# Editing a nanobody against ribonuclease VapC

The nanobody covers a largely nonpolar patch on ribonuclease VapC from Streptosporangiaceae, formed mainly by the end of one helix, the loop after it and part of a neighbouring helix. All structures and binding outcomes here are computed by a model, not measured.

Target sequence: MIVIDAGALVKVLVEKGPSADAVRKRLVGESLTAPAHIDVEVLSVLRGLVLSGKLAADQAEAGLGLLEIMPLQRVPLPVYLRRGWQLRGNYSAYDALYLAVAETLSCPLVTSDARISRGNGARCEIEVFA

Starting nanobody: EVQLQASGGGLVQAGGSLRLSCAASGRTSSILAMAWFRQAPGKEREFVTAIIPAIGITSYTDSVKGRFTISRDNAKNTVYLEMNSLKPEDTAVYYCATIVSPKGKGLSDEEGYDYWGQGTQVTVSS

Numbering is sequential along each chain, with no antibody scheme. At the start, the binder's CDR2 lies against target Val12, Ile69, Met70 and Pro71, while its CDR3 meets Gly65, Glu68, Ile69 and Pro71. Each step edits the best design so far, called the reference, and an edit is carried forward only if it improves predicted binding.

## Step 1: Pro102→Phe

Binder Pro102, in CDR3, rests on target Gly65 and Glu68. From what the model says, Phe here likely diminishes binding sharply.

The new ring touches Gly65 and Ile69 but leaves Glu68, and binder Ile99 loses its contact with Ile69. Proline probably suits this spot because it fits close to the helix and restrains the loop.

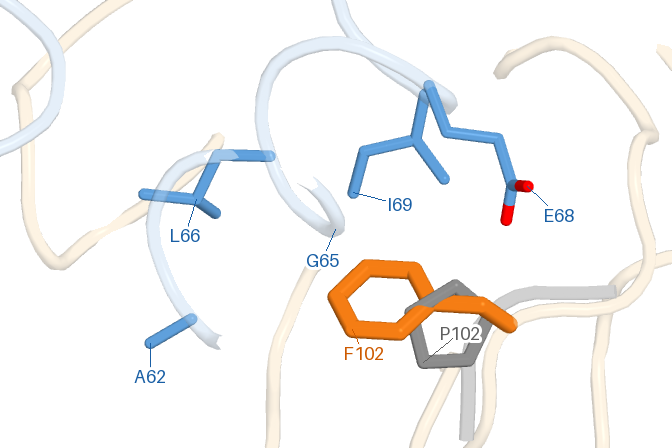
Pro102→Phe, with the old side chain gray, the new one orange, and target residues, including Gly65, Glu68 and Ile69, blue. Only one of the repeated predictions is pictured each time, with dashes for its possible hydrogen bonds; the text goes by what most predictions agree on, which may be fewer bonds.

## Step 2: Lys105→Gly

Binder Lys105, also in CDR3, only brushes target Glu68 and Ile69. Predicted binding after the edit is on par with that of the reference.

Gly105 makes no lasting contact, while binder Ile55 gains one with target Arg24. The lysine's positive charge apparently adds little, despite the acidic Glu68 nearby.

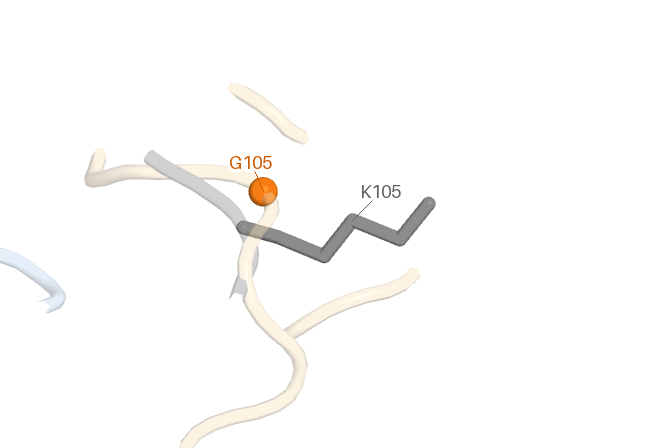
Lys105→Gly, with no target residue near enough to draw.

## Step 3: Ile55→Phe

In CDR2, binder Ile55 leans on target Val12. With Phe in its place, binding is expected to decrease relative to the reference.

Phe55 keeps Val12 and also reaches target Arg24, Leu66 and Met70, so the contacts alone do not explain the loss. The ring may fit less comfortably than the smaller aliphatic chain.

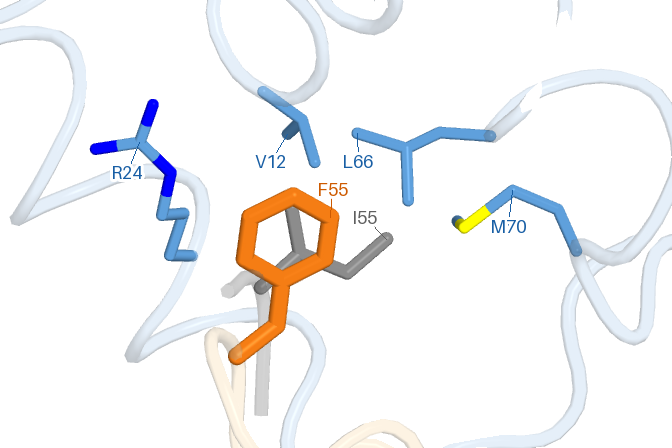
Ile55→Phe beside target Val12, Arg24, Leu66 and Met70.

## Step 4: Ile52→Glu

Binder Ile52, in CDR2, sits against target Ile69 and Met70. According to the model, Glu likely weakens binding a great deal.

The variant has no reliable bound arrangement, so its contacts cannot be read. A plausible cause is the cost of stripping water from a carboxylate and burying it among nonpolar side chains.

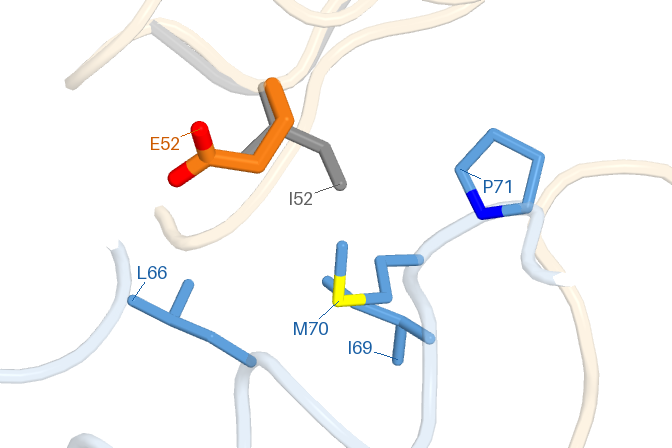
Ile52→Glu laid onto the reference pose, with target Leu66, Ile69, Met70 and Pro71.

## Step 5: Lys105→Phe

This edit puts an aromatic ring in place of binder Lys105, which grazes target Glu68 and Ile69. Modelled binding afterwards is about the same as that of the reference.

Phe105 grazes the same pair, and binder Gly104 loses its backbone hydrogen bond to Glu68. Since Lys, Gly and Phe fare alike, this side chain probably faces mostly solvent.

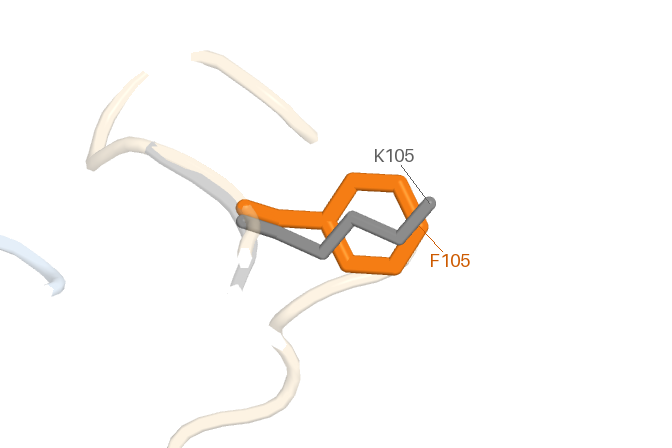
Lys105→Phe, with no target residue within drawing range.

## Step 6: Ala33→Tyr

Binder Ala33, in CDR1, makes only glancing contact with target Ile69. Once Tyr is substituted, binding is expected to fall far below that of the reference.

The model cannot place this variant on the target with confidence. The phenol ring may need more room than the position offers.

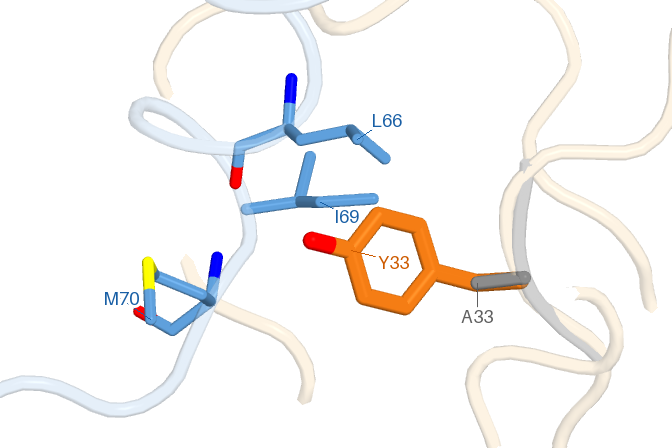
Ala33→Tyr overlaid on the reference pose, with target Leu66, Ile69 and Met70.

## Step 7: Ser59→Asn

Binder Ser59, in CDR2, lightly touches target Pro71. From what the model says, Asn likely has no real effect on binding.

Asn59 settles more closely against Pro71. A modest polar side chain seems to fit here, though it adds little nonpolar surface to bury.

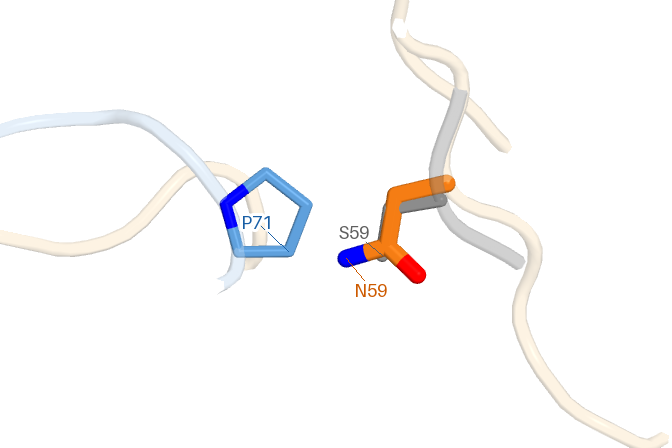
Ser59→Asn next to target Pro71.

## Step 8: Ala33→Leu

Leucine replaces binder Ala33, whose methyl group just reaches target Ile69. Predicted binding after the edit is far worse than that of the reference.

Leu33 makes fuller contact with Ile69, which does not account for the drop. Its nonpolar chemistry matches that partner, so bulk is the likelier problem.

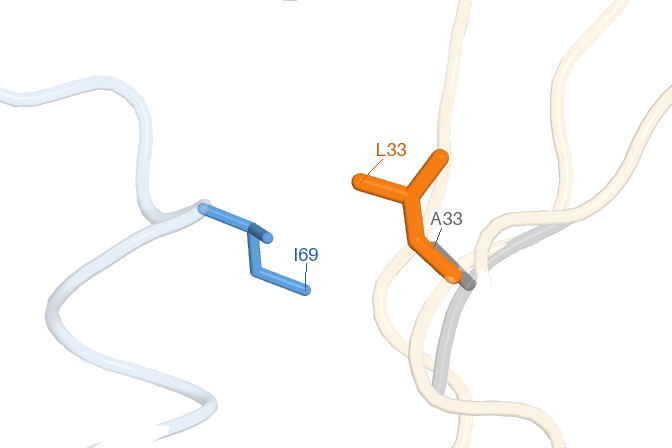
Ala33→Leu next to target Ile69.

## Step 9: Ile99→Trp

Binder Ile99, in CDR3, presses against target Ile69. For the Trp variant, binding is expected to decrease steeply relative to the reference.

Trp99 still meets Ile69, and binder Ile55 picks up target Arg24, so no lost contact explains the result. The large, rigid indole may distort how the loops sit around Ile69.

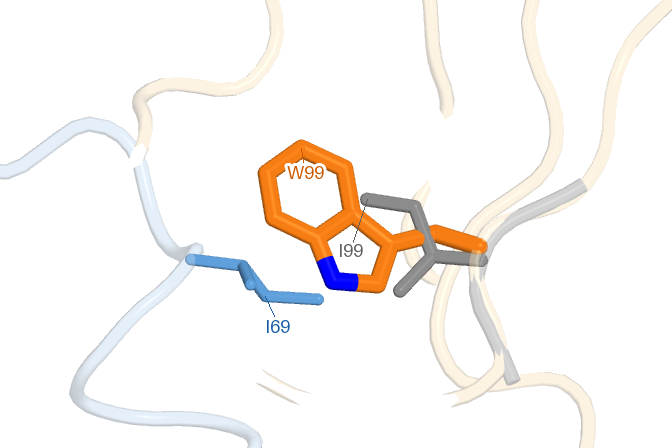
Ile99→Trp beside target Ile69.

## Step 10: Ala33→Val

This edit adds two methyl groups to binder Ala33, which skims target Ile69. The model suggests that it likely diminishes binding greatly.

Val33 now lies against Ile69, but binder Ile52 and Ile99 both lose that contact. Binder Pro102 also leaves target Glu68, while Ile55 gains target Arg24. Taken with Tyr and Leu, this suggests that extra volume at position 33 crowds out more useful packing.

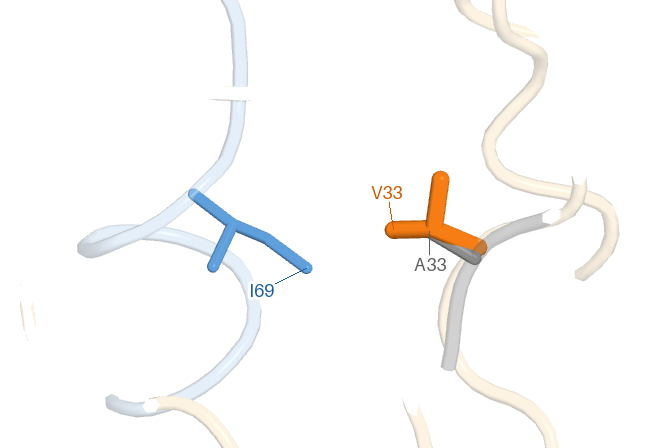
Ala33→Val with target Ile69.

## Step 11: Leu32→Met

Binder Leu32, in CDR1, has only marginal contact with target Leu66 and Ile69. Predicted binding after the edit is better than that of the reference, so this variant becomes the new reference.

Met32 nestles against target Gly65, Leu66 and Ile69. Its longer, unbranched chain can probably reach the helix surface left open by Gly65, which has no side chain.

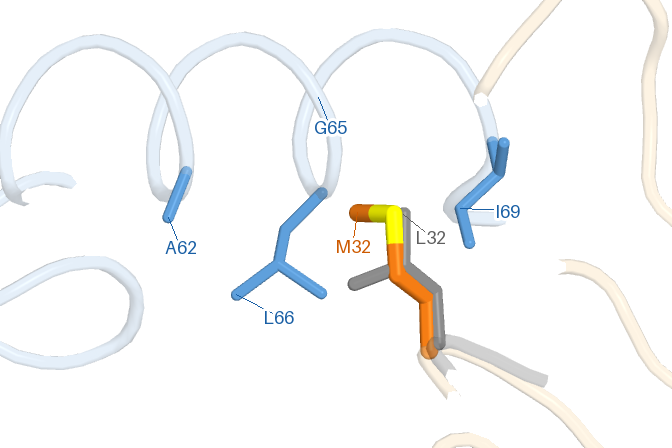
Leu32→Met with target Ala62, Gly65, Leu66 and Ile69.

## Step 12: Ile52→Leu

With Met32 in place, binder Ile52, which contacts target Ile69 and Met70, is exchanged for its isomer. Binding is expected to increase relative to the reference, and Leu52 is carried forward.

Leu52 keeps both partners and adds target Leu66. Binder Pro102 gains contact with Ile69 as Met32 gives it up. Moving the branch one carbon outward probably improves the fit while preserving the nonpolar character that Glu lacks.

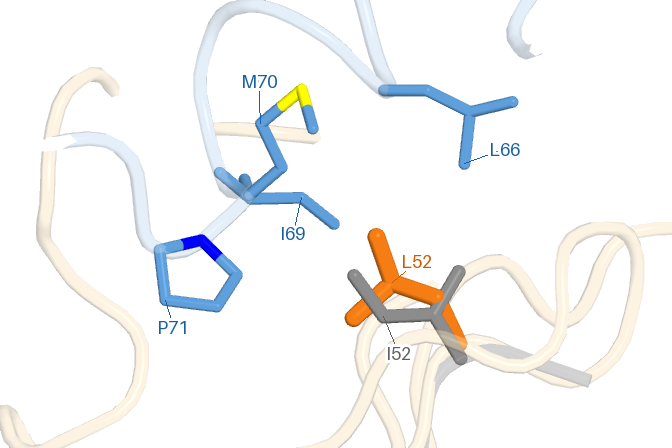
Ile52→Leu among target Leu66, Ile69, Met70 and Pro71.

## Step 13: Gly104→Lys

Binder Gly104, in CDR3, forms a backbone hydrogen bond to target Glu68. From what the model says, Lys likely diminishes binding.

Lys104 finds no stable partner, not even Glu68, and binder Ile99 loses target Ile69. The hydrogen bond also disappears in step 5 without a clear penalty, so the likelier cause is a change in a loop shape that depends on glycine.

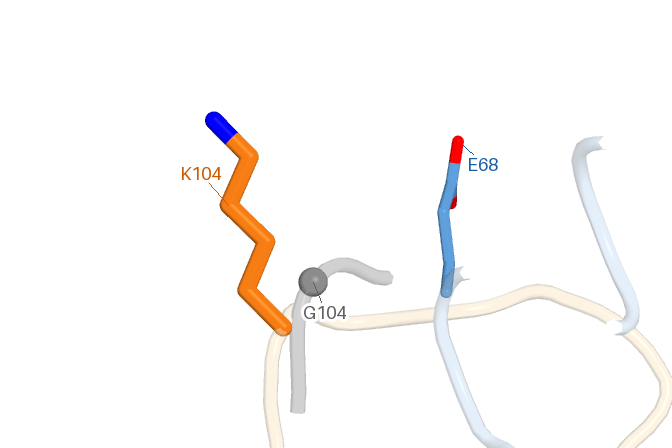
Gly104→Lys near target Glu68.

## Step 14: Ser59→Phe

In the current reference, binder Ser59 rests against target Pro71. Computed binding after the change to Phe is worse than that of the reference.

Phe59 covers target Met70 and Pro71, but binder Leu52 loses Ile69 and Met70, and binder Ile57 loses Pro71. Ile55 and Ile57 now touch target Arg24, and binder Leu107 gains a backbone-to-backbone hydrogen bond with Ile69. The ring seems to displace its CDR2 neighbours from better contacts.

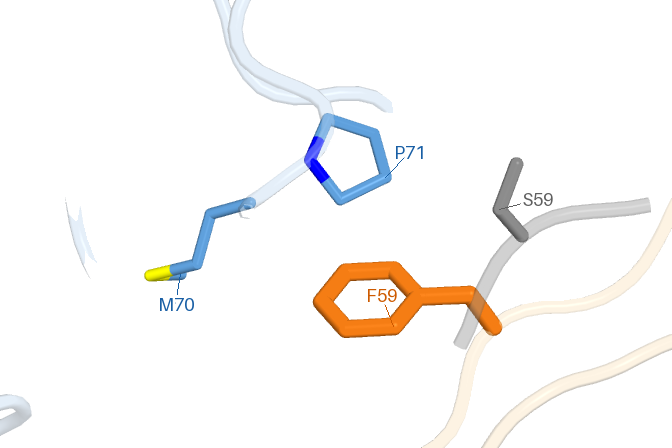
Ser59→Phe beside target Met70 and Pro71.

## Step 15: Thr58→Ala

Binder Thr58, in CDR2, scarcely reaches target Pro71. With Ala there, binding is expected to stay level with the reference.

Ala58 keeps the same faint contact, suggesting that threonine's hydroxyl and methyl groups do little at the interface.

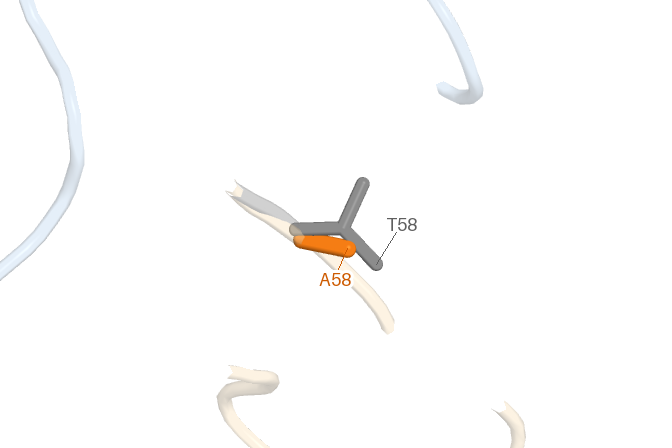
Thr58→Ala, with no target residue close enough to show.

## Step 16: Ile57→Thr

Binder Ile57, in CDR2, lies against target Pro71. By the model's account, Thr likely weakens binding severely.

Thr57 still touches Pro71, so the partner is unchanged. The loss may come from burying less hydrocarbon and placing a hydroxyl in nonpolar surroundings.

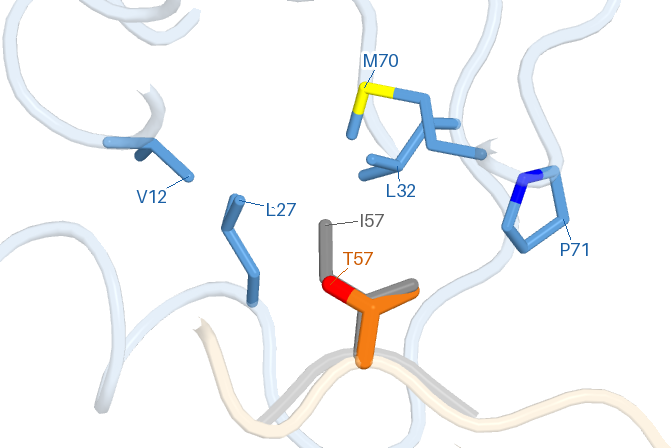
Ile57→Thr with target Val12, Leu27, Leu32, Met70 and Pro71.

## Step 17: Ala54→Thr

Binder Ala54, in CDR2, makes slight contact with target Arg24. Predicted binding after the edit is on par with that of the reference.

Thr54 brushes Arg24 and target Leu66 without settling on either, as might be expected at the rim of an interface.

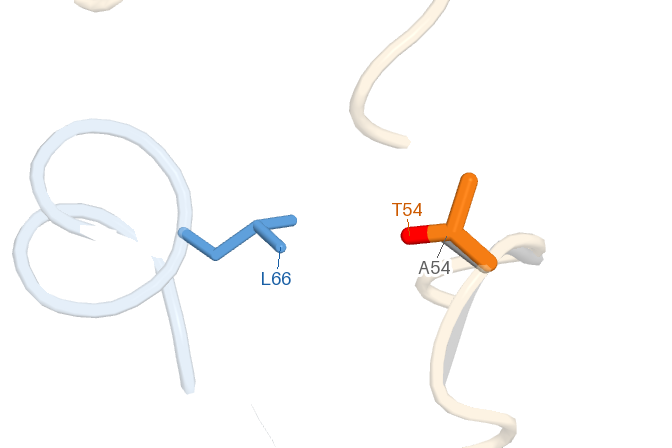
Ala54→Thr near target Leu66.

## The resulting design

The best design carries Leu32→Met/Ile52→Leu. It is predicted to bind better than the starting nanobody, and its interface is modelled with confidence.

Final sequence: EVQLQASGGGLVQAGGSLRLSCAASGRTSSIMAMAWFRQAPGKEREFVTAILPAIGITSYTDSVKGRFTISRDNAKNTVYLEMNSLKPEDTAVYYCATIVSPKGKGLSDEEGYDYWGQGTQVTVSS

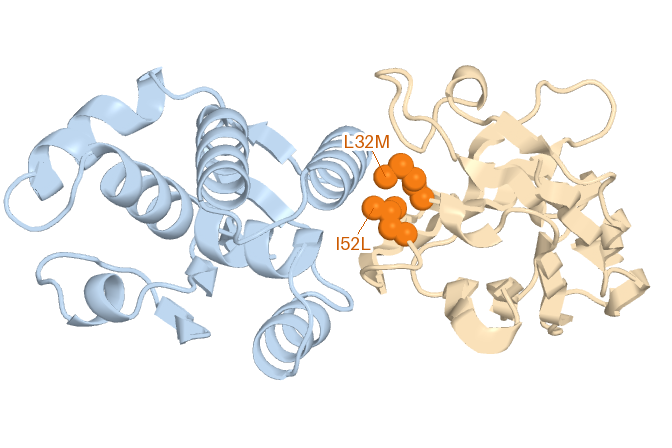
The final complex, with the target pale blue, the binder pale orange and the side chains from Leu32→Met/Ile52→Leu as orange spheres.

## What this target wants from a binder

The predictions favor closely fitted, nonaromatic hydrophobic side chains around target Leu66, Ile69, Met70 and Pro71. In the binder's CDR1, that means a flexible Met32 along target Ala62, Gly65 and Leu66, next to a small Ala33. In CDR2, they favor Leu52 against Leu66, Ile69 and Met70, Ile55 against Val12 and Leu66, and Ile57 with a small polar residue at 59 against Pro71.

In CDR3, they favor keeping Ile99 on target Ile69, Pro102 close to the helix and Gly104 beside Glu68. Binder Leu107 also contacts Ile69 and Pro71, though no edit tests it. Positions 54, 58 and 105 tolerate the replacements tried.

The predictions argue against enlarging binder Ala33, putting a negative charge at 52 or a hydroxyl at 57, and placing aromatic rings at 55, 59, 99 or 102. On this surface, modelled binding seems to depend more on how well a side chain fits among its neighbours than on how many target residues it reaches.